Engineer: The target is a PsbP C-terminal domain-containing protein from Bacteroidota.

Target sequence: MLKLKSKMNKSQVIAVLFLITSFSVFGQKKEWNTLNEKDYSIQYPKSWELNKSGQMGTSFILLSQLSSDSDTFKENVNLIIQDLSAYKIDLNKYVEISKAQIKKLITDPNIVSSTRMKNKGVEFHKIVYTGKQGVFDLKFMQYYWVQNNKAYVLTFTSEKAEFDNIKDIGEKILNSFIIK

Starting minibinder: MSDVSILFVLAYQLNGKTMIFILKIVLDDDDDSVVVFEIKIPGGTESKKFKSKNSDEYFEKAQEFLEELEE

The predicted pose of the binder on its target:
């Protein structure tokens, strides 16, 4: 039977607590994976599932884990790459077309924000919008790039009610995307 | 541009299984939606295709299909 010293003076207790809190802060970083492809890379939490089956023409789908038995919706990130070689479409036009399709095809559509962004000299467009699909009230955060005669559309999806709770993770995933 | 499509990935738990419902909506020239969805299951991938102007049908069709597969 291992017995630890059961009593410490105030200075030893304070020093132990200080070391524990310092170590806890240092050790709190979660591990992330990198999906590294020839044409792009993206980072995601190790707890998320990667699906590279090519299902419905997606380059990948990333899926969160359910937080409880009552939680039925998995947050996700997907990538679609569309070949634009047959068209003369820049980022402005692609975004215009995409907004028109959102308004036409989404039940109860609402574009929350639409912002032109730039990261390390690379221009992209961010759209946040809401809509209904069956029983789900959903919120989407999409990043659009047009380059190399391709459109890259990266979408984070969550339930509308949970979006503010999960969007920081979603945004970190989307912001890690690099087109090579 | 009829070539731009909207894709939704809905992942949810049904009967203790994680189902990935992917919905792709493509407009034809007559503004009819051609709705294609795929469901990933333990034995592979099953898909269904139908025309609709109402996205609310998608989950009812997916539920019905999953019940058929579990029999």
């Amino acid at each position: 039977m291992l017995k630890l010293k059961s009593k410490m003076n105030k200075s030893q207790v304070i020093a132990v607590l200080f070391l524990i809190t310092s170590f806890s802060v240092f050790g709190q970083k979660k591990e992330w994976n990198t999906l590294n492809e020839k044409d792009y890379s993206i980072q995601y939490p190790k707890s998320w599932e990667l699906n590279k089956s090519g299902q419905m023409g997606t380059s990948f789908i990333l899926l969160s884990q359910l937080s409880s038995d009552s939680d039925t919706f998995k947050e996700n990130v997907n990538l679609i790459i569309q070949d634009l070689s047959a068209y003369k479409i820049d980022l402005n036009k692609y975004v215009e077309i995409s907004k028109a399709q959102i308004k036409k095809l989404i039940t109860d559509p609402n574009i929350v924000s639409s912002t032109r962004m730039k990261n390390k000299g690379v221009e992209f467009h961010k759209i946040v919008y809401t809509g209904k699909q069956g029983v789900f009230d959903l919120k989407f955060m999409q990043y659009y790039w047009v380059q190399n005669n391709k459109a890259y559309v990266l979408t984070f999806t969550s339930e509308k009610a949970e979006f503010d709770n999960i969007k920081d993770i979603g945004e970190k995933i989307l912001n890690s995307f690099i087109i090579k | 541009m009829s070539d731009v499509s909207i894709l939704f990935v809905l992942a949810y738990q049904l009967n203790g299984k994680t189902m990935i419902f992917i919905l792709k909506i493509v407009l034809d020239d007559d503004d009819d939606s051609v709705v294609v969805f795929e469901i990933k299951i333990p034995g592979g991938t099953e898909s269904k295709k139908f025309k609709s102007k109402n996205s609310d049908e998608y989950f009812e069709k997916a539920q019905e299909f999953l019940e058929e597969l579990e029999e």

Analyst: All structures here are computed rather than measured, so every effect on binding is a prediction.

Engineer: What happens with V4I, P42L and F59Y in the binder?

Analyst: The modelled interface improves, and this variant becomes the working design. In the binder's opening loop, Ile4 keeps valine's contacts with target Ile97 and Gln101 and also reaches Tyr94. Leu42, in another loop, finds target Leu63, where proline had no steady partner. On the helix, Tyr59 gives up phenylalanine's contact with target Gly134. Extra hydrophobic contact may explain the gain, though no replacement is isolated.

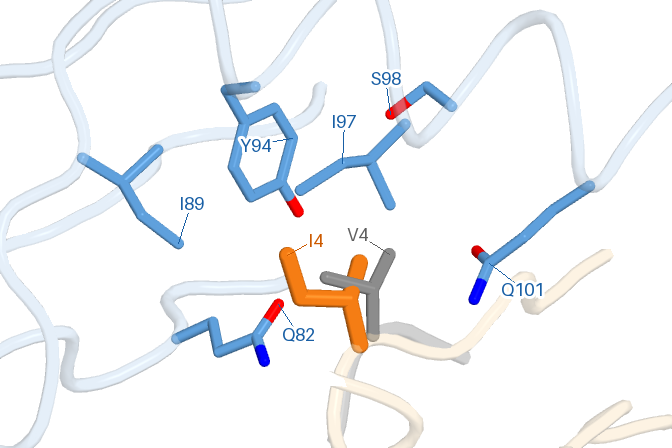
V4I near target Tyr94, Ile97 and Gln101, with the old side chain gray, the new one orange and target residues blue. Only one of the repeated predictions is pictured each time, with dashes for its possible hydrogen bonds; the description keeps to bonds found in a majority of the models.

Engineer: How about D3L, I4N, L10H and E38R?

Analyst: The modelled interface deteriorates, and the binder has no reliable placement. Asp3 loses the side chain that hydrogen-bonds to target Tyr87, and Glu38, beside target Gln55 and Met56, reverses charge. Polar groups also replace Ile4 and the first strand's Leu10, which lies against target Phe73, Gln133 and Leu138. Those largely nonpolar surroundings probably suit them poorly.

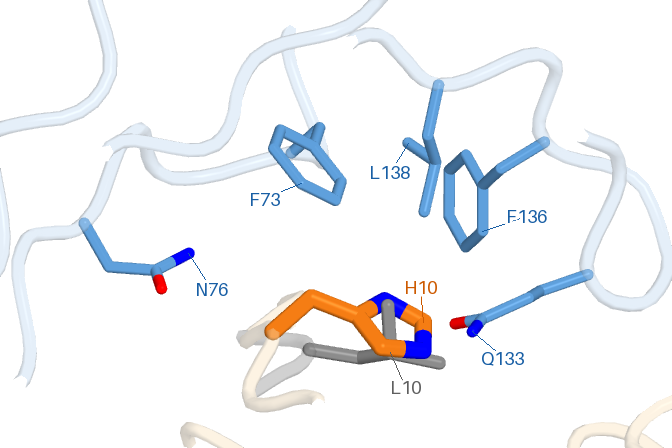
L10H with target Phe73, Gln133 and Leu138.

Engineer: And I6L, V9D, L10I and E38D?

Analyst: Here the modelled interface deteriorates sharply, leaving the pose uncertain. V9D is my main suspect. Val9 rests against target Ile61, Asn76 and Asn78, with a backbone hydrogen bond to Asn76, and burying a charge there would be costly. The other replacements are milder, but could contribute by changing side-chain shape or reach.

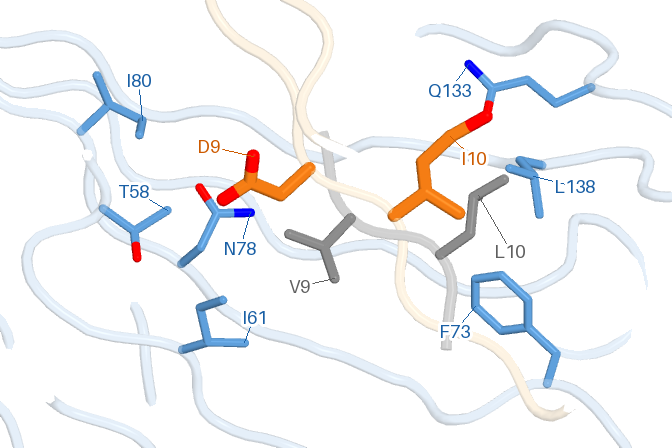
V9D and L10I near target Ile61, Phe73, Asn78 and Leu138.

Engineer: What does I25L do alone?

Analyst: It improves the modelled interface and is carried forward. From the binder's second strand, isoleucine touches target Leu105, while leucine reaches Ile106 as well, even as binder Phe8 loses that contact. Moving the branch farther from the backbone seems to fit this hydrophobic patch better.

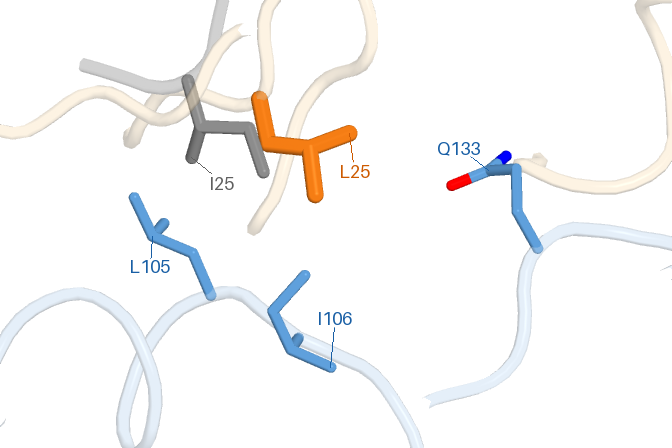
I25L beside target Leu105, Ile106 and Gln133.

Engineer: Next, K49A with D56E?

Analyst: The modelled interface deteriorates, so the working design stays. Lys49, on the fourth strand, only grazes target Met56, and alanine has no steady contact. Asp56, on the helix, hydrogen-bonds to the backbone of target Gly134, whereas the longer glutamate merely leans against that residue. Losing the bond may matter, but contacts also shift elsewhere.

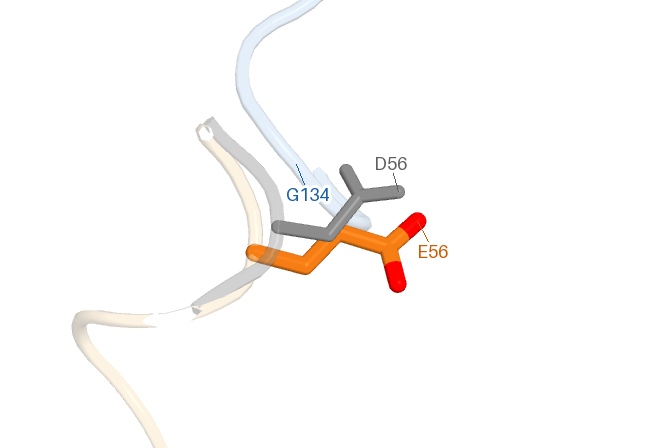
D56E next to target Gly134.

Engineer: What about Q13H?

Analyst: This one also makes the modelled interface deteriorate. Gln13, on the first strand, lies against target Leu66 and Thr72 and pairs with the backbone of Thr72. Histidine only brushes Asp71 and Thr72, and the pairing disappears. Its stiffer ring may keep the strand from settling against that target loop.

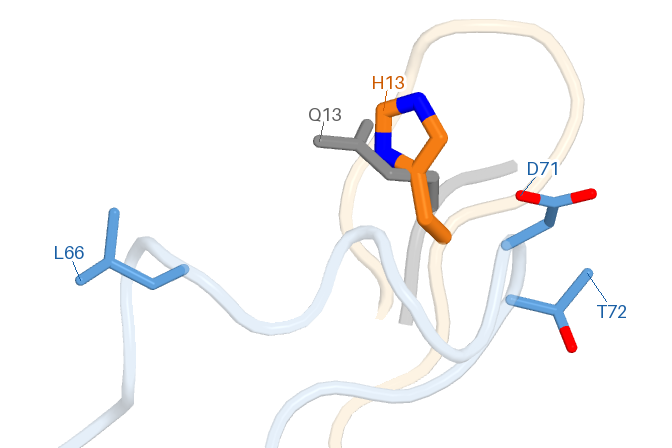
Q13H with target Leu66, Asp71 and Thr72.

Engineer: Suppose the binder takes A11M, T18L, L25V and S55K?

Analyst: The modelled interface improves, giving a new working design. Met11 adds target Phe73 to alanine's contact with Lys74, although the backbone bond to Lys74 goes. Position 18, on the second strand, moves from target Lys74 to Leu66, and Val25 retains Leu105 but drops Ile106.

On the helix, Ser55's backbone bond to target Gln133 gives way to Lys55 lying along Leu105, Ile106 and Thr107 and hydrogen-bonding to the backbone of Ile106. Lysine suits such a spot, with its greasy stem and polar tip. Binder Asp32 also gains a salt bridge to target Lys104. The credit belongs to the set, so valine need not be better than leucine at 25.

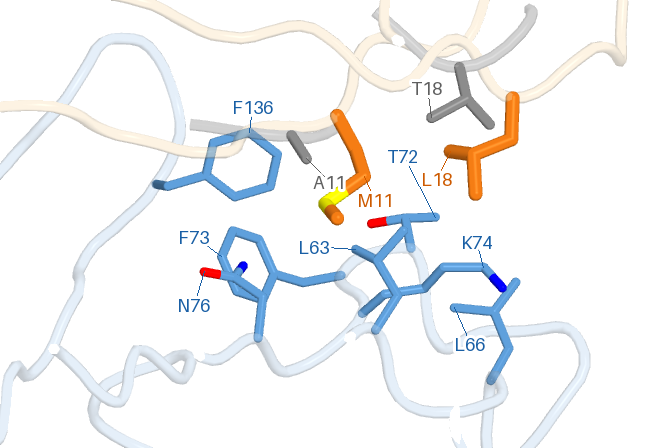
A11M and T18L near target Leu66, Phe73 and Lys74, with the old binder laid onto the new pose.

Engineer: How does M1L with F8Q fare?

Analyst: The pair improves the modelled interface and joins the working design. Leu1 keeps methionine's partners, target Tyr87, Ile89 and Ile97. On the first strand, Gln8 gives up phenylalanine's contact with target Ile106, stays against Phe140 and now hydrogen-bonds to Gln133. A polar side chain plausibly works here because it has a partner. Binder Tyr59 also gains target Phe136.

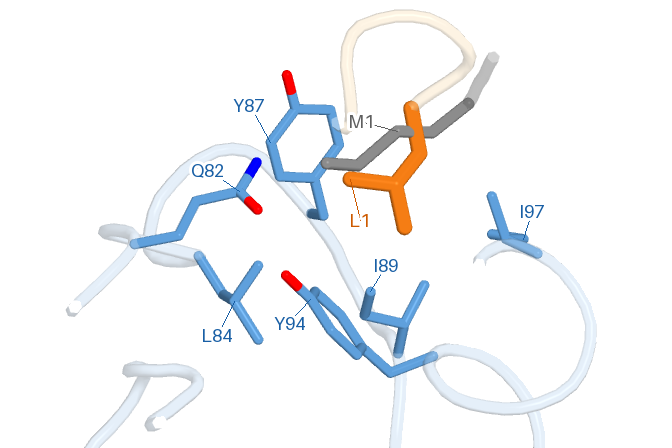
M1L among target Tyr87, Ile89 and Ile97.

Engineer: What comes of L1A, I6A, L18Q and V35T?

Analyst: A large deterioration in the modelled interface, with no dependable pose. Each replacement shrinks a hydrophobic side chain or makes it polar. Besides Leu1, that affects Ile6, which covers target Gln101, Ile102, Leu105 and Ile106; Leu18, against Leu66, Thr72 and Lys74; and Val35, against Leu105. Several anchors probably weaken together.

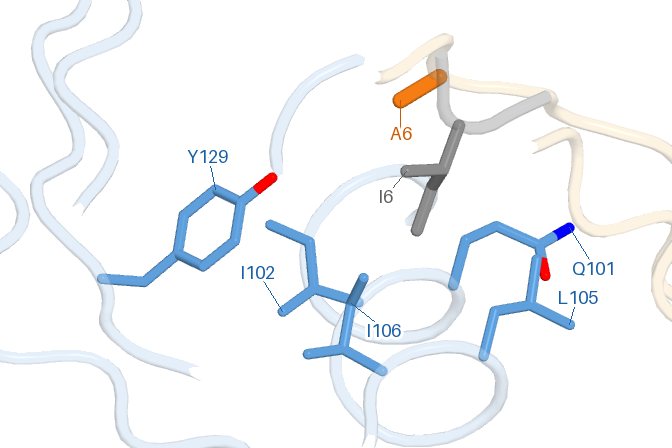
I6A near target Gln101, Ile102, Leu105 and Ile106, with the variant laid onto the earlier design's pose.

Engineer: And L1D, L42D, K55R and Y59S?

Analyst: The modelled interface deteriorates severely, and the binder's position becomes unclear. Aspartates replace Leu1 in its nonpolar patch and Leu42, now beside target Asn51. Serine removes the ring by which Tyr59 meets target Gln133, Gly134 and Phe136. Arginine keeps the charge of Lys55 but has a broader tip. Lost hydrophobic contact is a likely cause, though the effects cannot be separated.

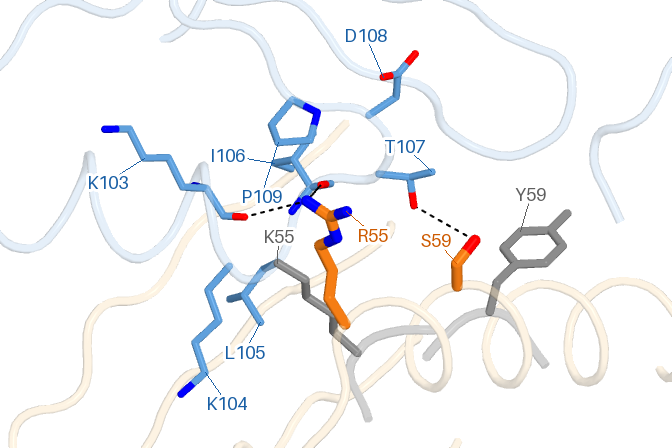
K55R and Y59S, with target Leu105, Ile106 and Thr107 among the residues drawn.

Engineer: What about D3I, I6Y and D56T?

Analyst: Again the modelled interface deteriorates greatly, without a trustworthy pose. The replacements remove the aspartates that hydrogen-bond to target Tyr87 and, in this working design, Thr107. Tyrosine may also be too bulky for Ile6's place against the target helix bearing Ile102 and Leu105.

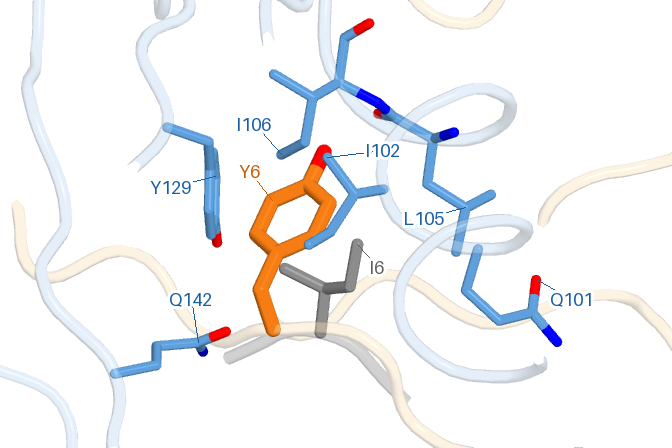
I6Y near target Ile102, Leu105 and Tyr129, with the variant laid onto the earlier design's pose.

Engineer: Does V35D alone change anything?

Analyst: The modelled interface deteriorates steeply, and no convincing pose remains. Val35, on the third strand, sits against target Leu105, which offers a carboxylate nothing to pair with. Aspartate is also a poor strand former, so the binder's own sheet may suffer.

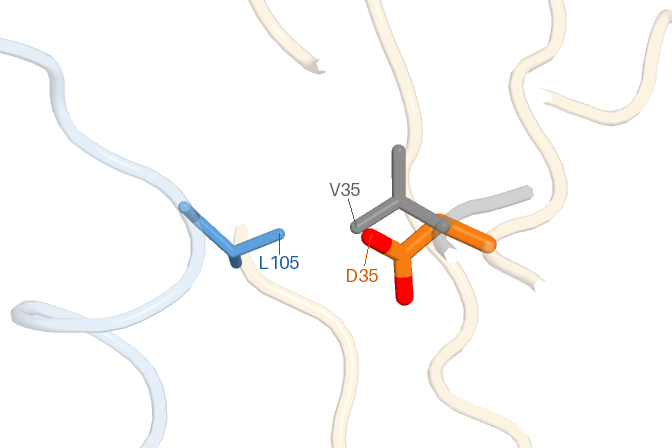
V35D beside target Leu105.

Engineer: How do K17E and S47T turn out?

Analyst: They bring a major deterioration of the modelled interface and an unresolved pose. Neither Lys17 on the second strand nor Ser47 in a loop has a steady target partner, so the contacts do not explain it.

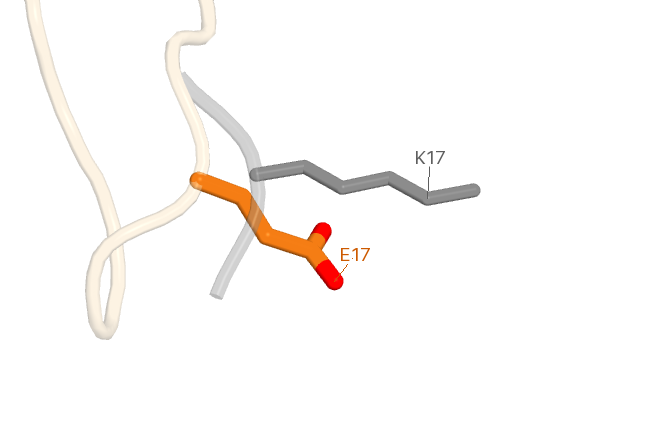
K17E, with the variant laid onto the earlier design's pose and no target residue close enough to draw.

Engineer: Then L1N, L27I and S52V?

Analyst: The modelled interface deteriorates badly, and the placement is again unreliable. Asparagine puts a polar amide in Leu1's hydrophobic patch. Isoleucine changes the branching at Leu27, which spans target Gln101, Lys104 and Leu105 from the second strand. Either could hurt, and so might S52V indirectly, although Ser52 makes no steady target contact.

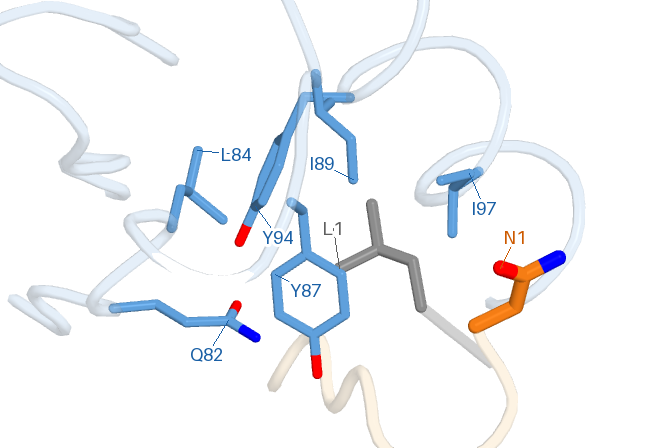
L1N among target Tyr87, Ile89 and Ile97.

Engineer: What if L27I comes with L7M?

Analyst: The modelled interface deteriorates markedly. Ile27 keeps only Lys104 of leucine's target partners. On the first strand, Met7 trades target Thr58 for Met56 and Ile80. Binder Val9 also loses its backbone bond to target Asn76, and Ile20 leaves target Leu63. Both variants containing L27I fare badly, which suggests leucine's shape matters, though neither isolates it.

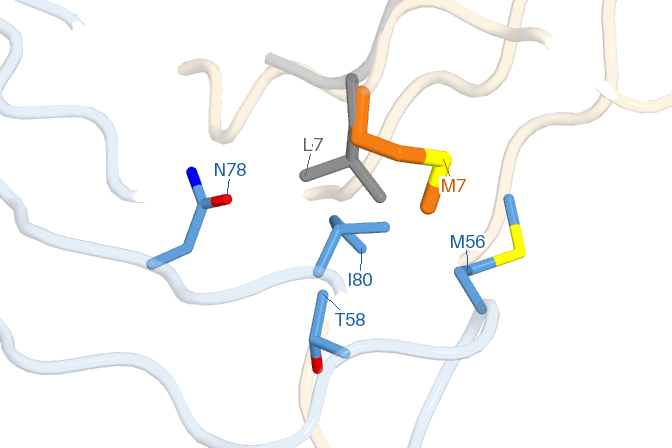
L7M with target Met56, Thr58, Asn78 and Ile80.

Engineer: And K53R?

Analyst: The modelled interface deteriorates substantially. Neither lysine nor arginine makes steady target contact from this loop. Binder Leu18 loses target Lys74, but that hardly explains so large an effect.

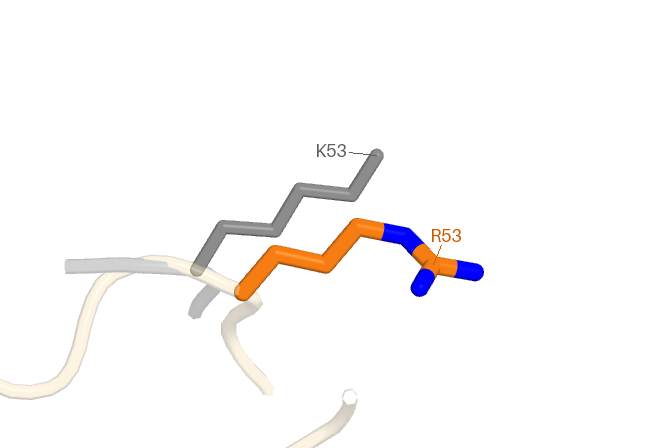
K53R, with no target residue close enough to draw.

Engineer: Which design comes out best overall?

Analyst: The working design reached with M1L and F8Q. It also carries V4I, A11M, T18L, I25V, P42L, S55K and F59Y relative to the start, and its modelled interface is confident and far better.

Final sequence: LSDISILQVLMYQLNGKLMIFILKVVLDDDDDSVVVFEIKILGGTESKKFKSKNKDEYYEKAQEFLEELEE

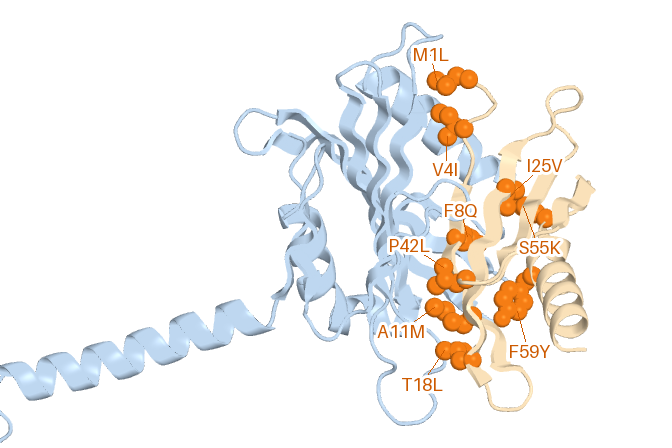
The final complex, with the target pale blue, the binder pale orange and side chains that differ from the start as orange spheres.

Engineer: What does this target want from a binder?

Analyst: The predictions favor well-fitted hydrophobic side chains along one side of a target helix. Binder Leu1 and Ile4 cover the patch around target Tyr87, Ile89, Tyr94 and Ile97, while Ile6, Val25, Leu27 and Val35 gather around target Leu105. Elsewhere, nonpolar residues at binder positions 9, 11, 18, 20 and 22 cover target Ile61, Leu63, Leu66 and Phe73, and Tyr59 brings an aromatic ring to target Phe136.

They favor polar groups that have partners: binder Asp3 with target Tyr87, Gln8 with Gln133, Lys55 with the Ile106 backbone and Asp56 with Thr107. Val9's backbone bond to target Asn76 also looks worth keeping.

The clearest things to avoid are aspartate at 35, histidine at 13 and arginine at 53, each unfavorable alone. Combined replacements also argue against shrinking the hydrophobic anchors or making them polar, and against isoleucine at 27. Even conservative replacements away from the target can spoil the predicted binding.